The target was the PH domain of pleckstrin homology domain-containing family J member 1 from zebrafish (Danio rerio), and the binder was a nanobody of 113 residues. Residues are numbered sequentially along each chain as shown.

Target sequence: PTQRAAELGMRGPKKGDVVKKRFVKLIVNFLFYFRTDEDEPIGALLLEQCRVEREDLQVFSIVFLDEAERKYLFECDSQEQCAEWIDAIIKASY
Starting nanobody, the first template: QVQLQESGGGLVQPGGSLRLSCAASGTDISKSVMGWYRQAPGKERELVASINTFGKEAYAESVEGRFTISRDNVKNTLYLQMNSLKPEDTAMYYCRDVYEDSWGQGTQVTVSS

Backbone model:
């Protein structure tokens, strides 16, 4: 079952990536992301060996512990939503 | 290279107002998350206000209702309007471009009678 879902701004870890709106779903320990209004995901992040950081009042990041330290950025609609996402991702990554 | 230059700080009495500016070059602030942070002596730097890529503003509880963040995309300048200033607002204020992880050098705000 989906633990949390919302439309967030999302930026991938590659140079030149830009923020785009994505529908983001947390399911168990996966974070799936979708183009708006589509059922097929663009991709998924397995929440293992990662850390979640608050970058700003409405921005959190997920950093994966590999050589490249892949970093994904997420923009929320409120600081409350940001805190809720951070808490949920931390719990899912145990 | 990204450069951020704060201005507008100074000495003001409690209840007064100041407007801080952060002029940016080498980056388009409309395509980033921009924020104001502050650091008082002996304390850790803290988030004060931010504006995201989509224009959504957020404020620390301690300043909500008194401070307003805004940006001028034509001048590529970020602002912080500070009203009803209190002595506890005394700090060095910094502008940050979150996506570039770039900081300005700061502008001092001192609220004292």
């Amino acid at each position: 079952p989906t633990q949390r879902a919302a439309e967030l701004g999302m930026r991938g870890p590659k140079k030149g990536d830009v923020v785009k709106k994505r529908f983001v779903k947390l399911i168990v320990n996966f974070l799936f992301y979708f183009r708006t209004d589509e059922d097929e995901p663009i991709g998924a992040l397995l929440l293992e060996q990662c850390r979640v950081e608050r970058e700003d009042l409405q921005v959190f990041s997920i950093v994966f512990l590999d050589e490249a330290e892949r970093k994904y950025l997420f923009e929320c609609d409120s600081q409350e939503q940001c805190a809720e996402w951070i808490d949920a991702i931390i719990k899912a990554s145990y | 290279q990204v450069q951020l230059q704060e201005s507008g700080g100074g000495l003001v009495q409690p209840g007064g107002s100041l407007r801080l500016s952060c002029a940016a070059s080498g980056t388009d602030i409309s395509k980033s998350v921009m924020g104001w942070y502050r650091q008082a002596p002996g304390k850790e730097r803290e988030l004060v206000a931010s504006i995201n890529t989509f224009g959504k503003e957020a404020y620390a509880e301690s300043v909500e209702g008194r401070f307003t963040i805004s940006r001028d995309n034509v001048k590529n300048t970020l602002y912080l309007q500070m009203n009803s200033l209190k002595p506890e607002d005394t700090a060095m204020y910094y502008c940050r471009d979150v996506y570039e992880d770039s900081w300005g050098q700061g502008t001092q705000v001192t609220v004292s009678s």

Both the structures and the binding outcomes described here were computed from predicted complexes; nothing was measured.

The first trial was S50P, in CDR2 of the binder. The predicted binding call for S50P against the target was a loss, and a large one. In the template, the S50 side chain hydrogen-bonded to the target's D56. With proline there, the modelling gave no trustworthy placement of the binder on the target. Proline has no hydroxyl to offer an acidic residue, which probably accounts for at least part of the drop. The template kept S50.

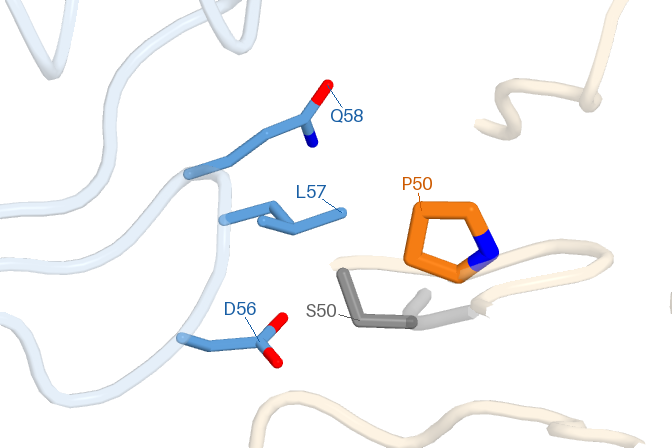
Close-up of S50P, with the old side chain in gray, the new one in orange and the target's D56, L57 and Q58 in blue. These views use one predicted model apiece and draw its polar contacts as dashes; some don't hold up in repeat predictions, and the text doesn't count them.

The next trial was R96E, in CDR3. Of the two, the template and the R96E variant, the better predicted binder of the target was neither. R96 had formed a salt bridge with the target's E55 and a hydrogen bond to that residue's backbone. E96 made no lasting contact with the target. Swapping a positive charge for a negative one beside a glutamate would be expected to hurt, so the contacts don't explain the even result. Perhaps this salt bridge counted for little in the prediction. The template stayed as it was, with R96.

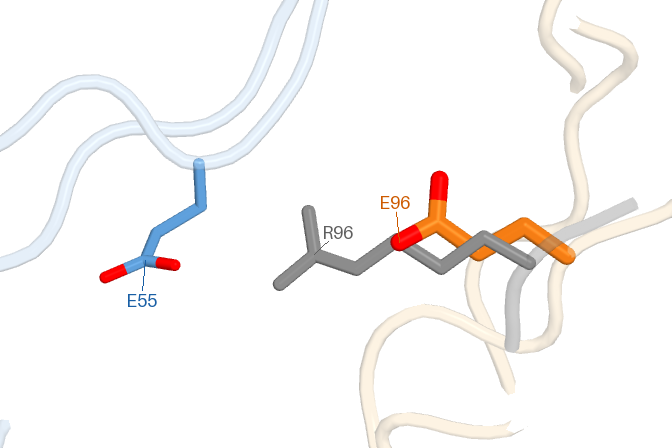
Close-up of R96E beside the target's E55.

N52H changed another CDR2 residue. The edit was predicted to render the binder far less sticky toward the target. N52 had made only light contact with the target's Q58, E75 and C76, while the H52 variant had no reliable predicted pose. Histidine is bulkier than asparagine and carries a ring, so it may have been too large for this spot, but such slight contacts don't explain so large a drop. N52 remained in the template.

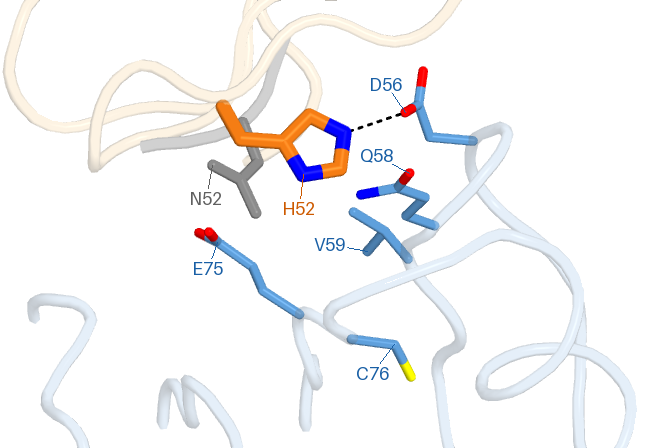
Close-up of N52H with the target's D56, Q58, V59, E75 and C76.

G35I was an edit in CDR1. After G35I, the binder was predicted to hold on to the target much more loosely than the template did. G35 had no steady contact with the target, so no lost interaction can be blamed. With isoleucine, the predicted binding arrangement could no longer be placed with confidence. Glycine is the smallest residue and isoleucine is bulky, so the likeliest reason is crowding within the binder itself. The edit was not carried forward.

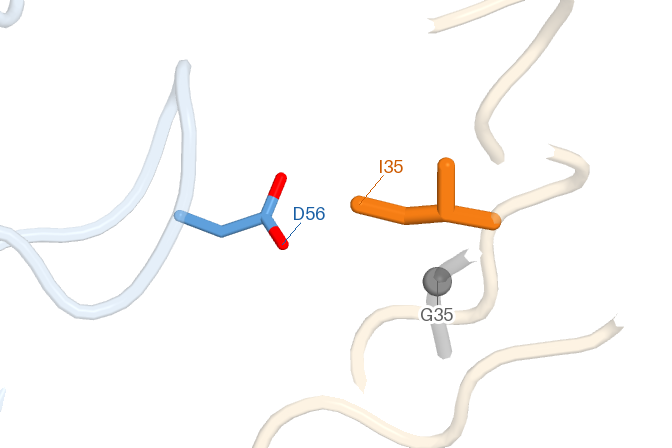
Close-up of G35I, with the target's D56 drawn.

V98R returned to CDR3, two positions along from R96. The binder with V98R was predicted to bind the target more avidly than the template. V98 had only rested against the target's D56. R98 formed salt bridges with both E55 and D56 of the target, hydrogen-bonded to the backbone of E55, and packed against both residues. Elsewhere, R96 gave up its salt bridge and hydrogen bond to E55, V33 lost its contact with D56, and A58 gained one with the target's Q79. A positive side chain between two acidic residues is a natural charge match, and probably outweighed what was lost. V98R joined the template.

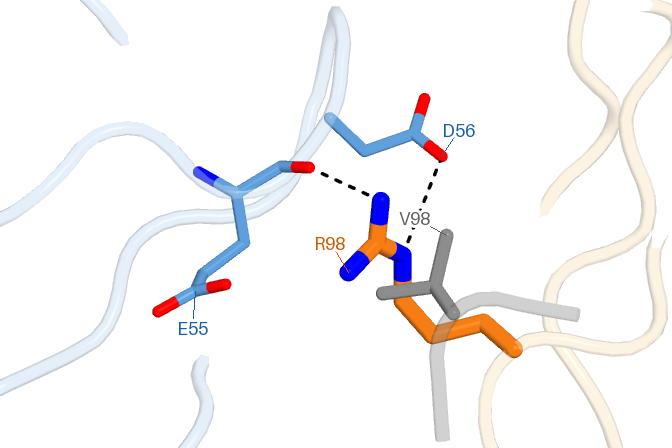
Close-up of V98R with the target's E55 and D56.

S50M put a different side chain at the CDR2 position already tried with proline. Predicted annotation for S50M: strongly affinity-reducing. The serine's hydrogen bond to the target's D56 was again the contact at stake, and the model found no dependable pose for M50. Methionine is longer than serine, and its nonpolar side chain is a poor partner for a charged aspartate, which fits the result. The template kept S50.

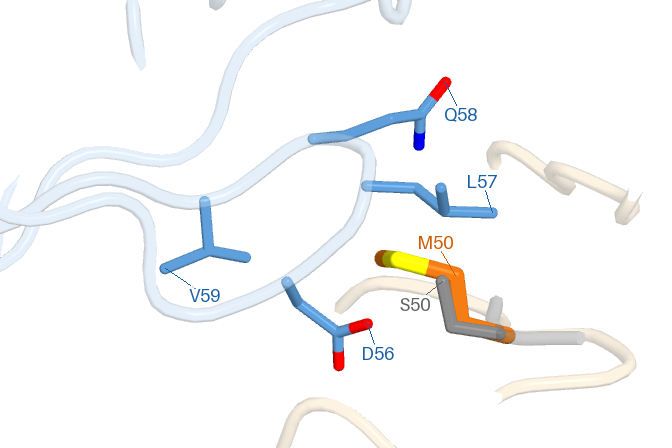
Close-up of S50M with the target's D56, L57, Q58 and V59.

Y99F, in CDR3, removed a single hydroxyl group. The predicted binding call for Y99F against the target was a loss, again a large one. In the template, the Y99 ring lay against the target's R11, V19, L73 and E75, and its hydroxyl hydrogen-bonded to E75. Phenylalanine keeps the ring but cannot make that bond, and the variant's pose was not predicted with confidence. The hydroxyl was therefore probably important here, beyond the packing of the ring. Y99 stayed.

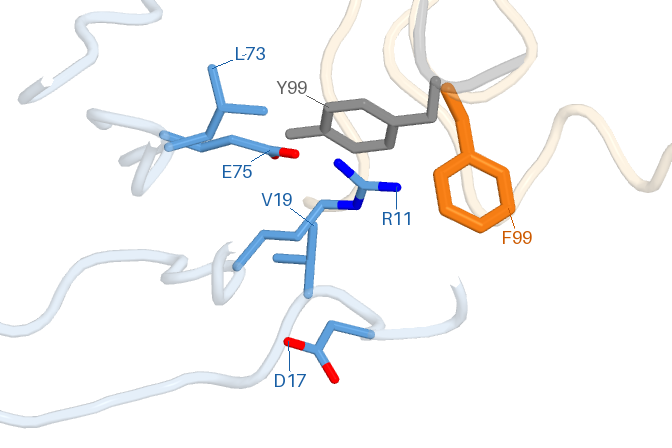
Close-up of Y99F, the variant laid onto the earlier design's pose, with the target's R11, D17, V19, L73 and E75.

F54Y made the reverse kind of change in CDR2, adding a hydroxyl to an aromatic ring. Of the two, the template and the F54Y variant, the better predicted binder of the target was the template. F54 had packed against the target's G9, V19 and K21. Y54 kept all three contacts and added a hydrogen bond to the backbone of K21. On contacts alone this looks like an improvement, so they don't explain the loss. The template kept F54.

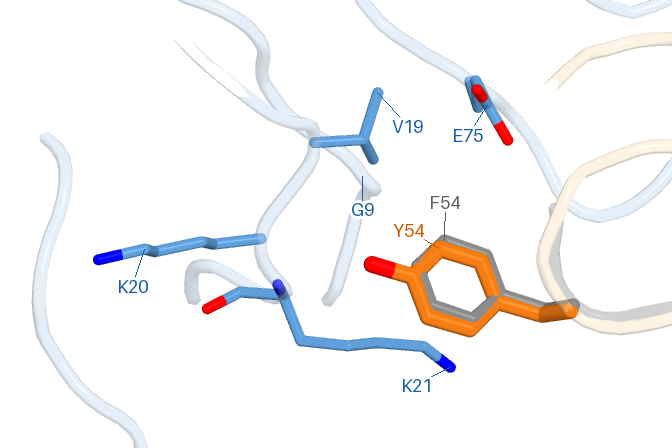
Close-up of F54Y with the target's G9, V19, K20, K21 and E75.

E57T replaced a charged CDR2 residue with a small polar one. The edit was predicted to render the binder no more or less sticky toward the target. Both E57 and T57 only grazed the target's Q58, and the one other change was that A58 lost its packing on the target's Q79. A side chain with so little contact probably has little influence on binding. The template kept E57.

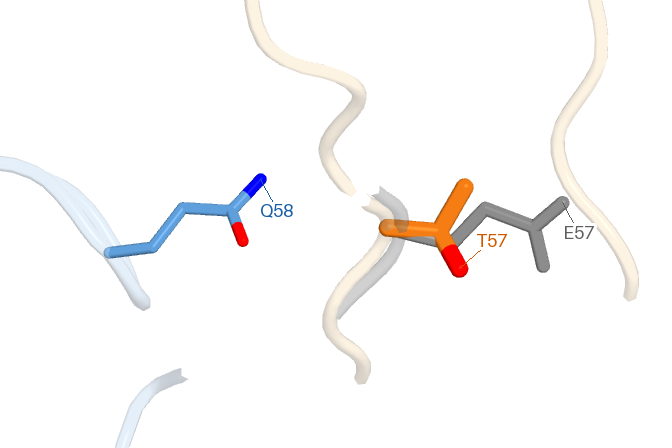
Close-up of E57T beside the target's Q58.

F54W tried a larger aromatic residue in CDR2. After F54W, the binder was predicted to hold on to the target more tightly than the template did. W54 kept the contacts of F54 with the target's G9, V19 and K21, and extended them to K20 and E75. R98 lost its packing on D56 but kept its salt bridges. Tryptophan has a broader aromatic surface than phenylalanine, and the extra coverage is the likely source of the gain. F54W joined V98R in the template.

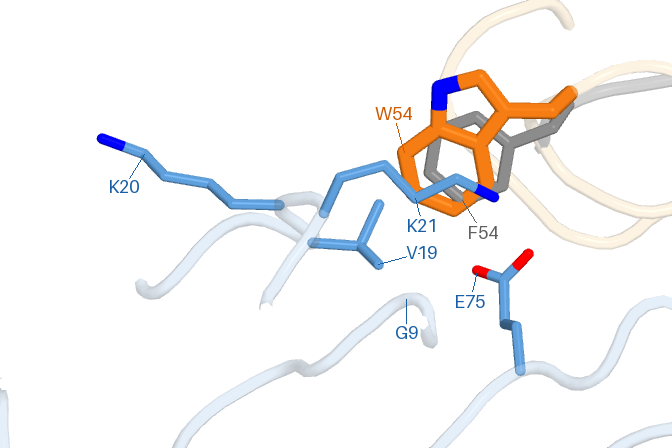
Close-up of F54W with the target's G9, V19, K20, K21 and E75.

E57K reversed the charge at the CDR2 position where threonine had been tried. The binder with E57K was predicted to bind the target as avidly as the template. Like E57, K57 made only a glancing contact with the target's Q58, and no other contact changed. With no charged target residue in contact at this position, the sign of the charge probably matters little. E57 stayed in the template.

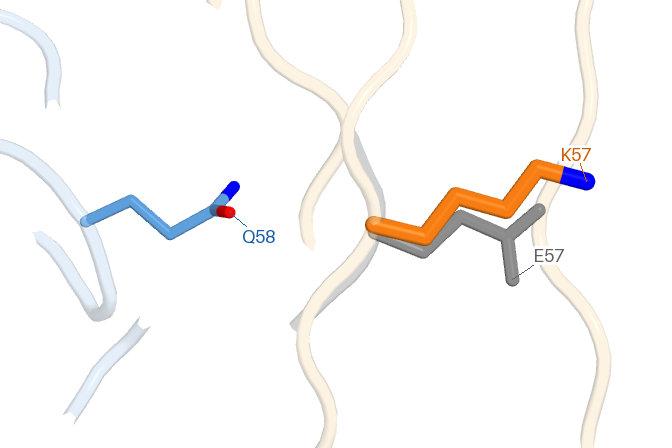
Close-up of E57K beside the target's Q58.

T53R placed a long, charged side chain in CDR2. Predicted annotation for T53R: strongly affinity-reducing. T53 had packed against the target's V19 and made two hydrogen bonds to E75, one from its backbone and one from its side chain. Arginine could in principle attract the glutamate, but R53 gave no pose the model was sure of. Its length probably doesn't suit a place where a small side chain sat close to the target. The template kept T53.

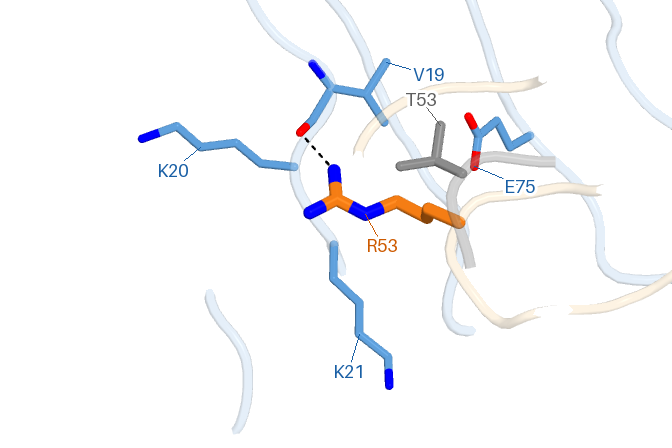
Close-up of T53R with the target's V19, K20, K21 and E75.

S50W brought the largest side chain to CDR2 position 50. The predicted binding call for S50W against the target was a large loss. As with proline and methionine, the serine's hydrogen bond to the target's D56 was at risk, and no convincing pose emerged for the variant. Tryptophan is far bulkier than serine, so it probably could not take the same place beside D56. S50 was retained.

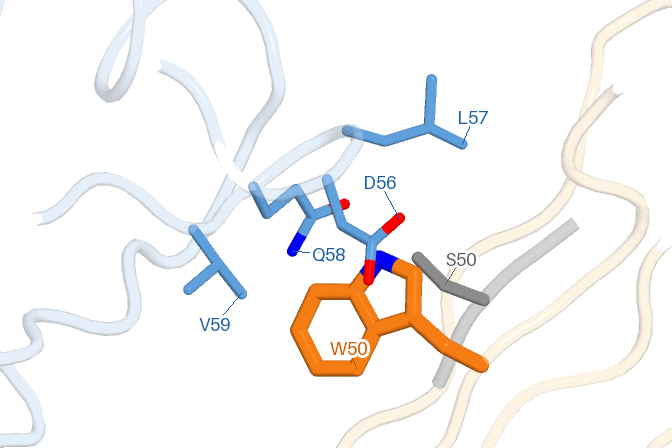
Close-up of S50W with the target's D56, L57, Q58 and V59.

S50G went the other way, stripping position 50 of its side chain. Of the two, the template and the S50G variant, the better predicted binder of the target was the template, though the gap was smaller than for the other edits here. G50 lost the hydrogen bond to D56 and only brushed the target's L57 and Q58. R98 regained packing on D56, while A58 lost its contact with Q79. Because glycine adds no bulk, the missing hydroxyl is the likeliest cause. S50 stayed.

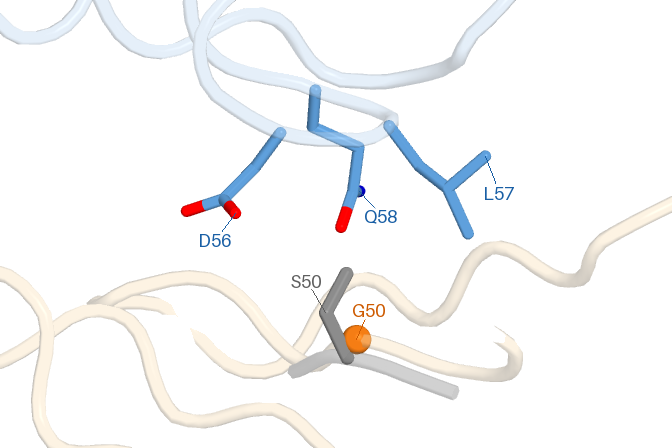
Close-up of S50G with the target's D56, L57 and Q58.

T53I exchanged the CDR2 threonine for a nonpolar residue of only slightly greater size. The edit was predicted to render the binder far less sticky toward the target. Isoleucine might have kept the packing on the target's V19, but it has no hydroxyl with which to hydrogen-bond to E75, and the model could not position the variant reliably. Losing that polar partner for the glutamate probably contributed. T53 remained.

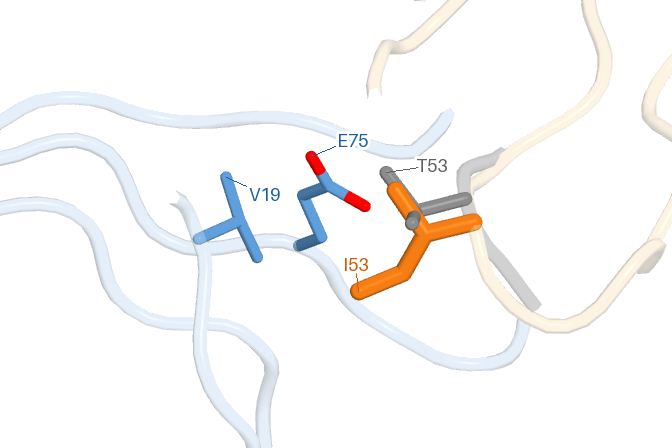
Close-up of T53I with the target's V19 and E75.

Y59N changed a large aromatic residue near the end of CDR2 to a small polar one. After Y59N, the binder was predicted to hold on to the target more tightly than the template did. The local contact was the same before and after: a hydrogen bond from the binder's backbone at position 59 to the target's Q79. The tyrosine side chain had no listed contact to lose. The only other change was that R98 regained its packing on D56, which may have helped but hardly explains the gain. Y59N was carried forward.

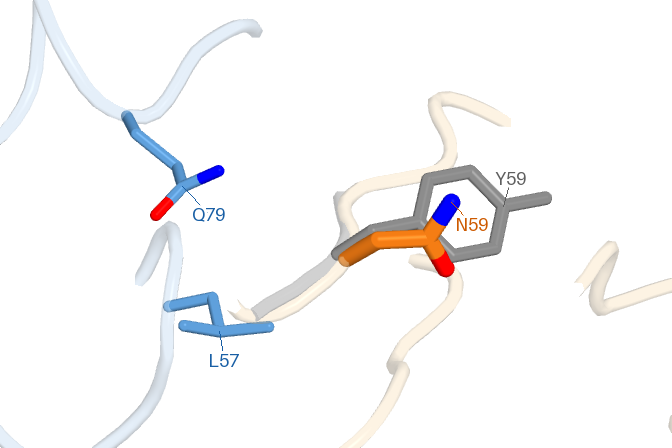
Close-up of Y59N with the target's L57 and Q79.

The best design overall was the starting nanobody with V98R, F54W and Y59N, and it was predicted to bind far better than the start.

Final nanobody: QVQLQESGGGLVQPGGSLRLSCAASGTDISKSVMGWYRQAPGKERELVASINTWGKEANAESVEGRFTISRDNVKNTLYLQMNSLKPEDTAMYYCRDRYEDSWGQGTQVTVSS

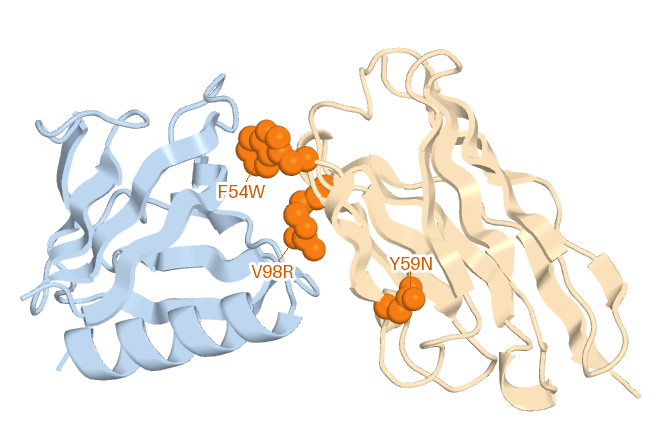
The whole final complex, with the target in pale blue, the binder in pale orange, and the side chains at 54, 59 and 98 that differ from the start as orange spheres.

The predictions favor a binder that answers this target's acidic residues with matching polar or positive groups and covers the neighboring surface with a broad aromatic. Position 98 wants a positive side chain for the target's E55 and D56; with arginine there, the salt bridge from R96 was given up without a net cost. Position 54 wants a wide, nonpolar aromatic over G9, V19, K20 and K21: tryptophan did better than phenylalanine, and tyrosine did worse despite an added hydrogen bond.

Three positions seem to depend on a hydroxyl. S50 should stay small and able to hydrogen-bond to D56, since proline, methionine, tryptophan and glycine all lost ground, glycine the least. T53 should keep its hydrogen bond to E75, as neither arginine nor isoleucine could stand in for it. Y99 needs both its ring and its hydroxyl, the latter also for E75.

Bulk is best avoided at G35 and N52, though each was tested with only one replacement and the cause is uncertain. Position 57 tolerated threonine and lysine, so it has room for changes made for other reasons. At position 59 the backbone makes the contact, and asparagine was favored over tyrosine for reasons the contacts leave open. V33 and L47 offer nonpolar contacts to V59 and L57 of the target, but neither was varied, so their importance remains untested.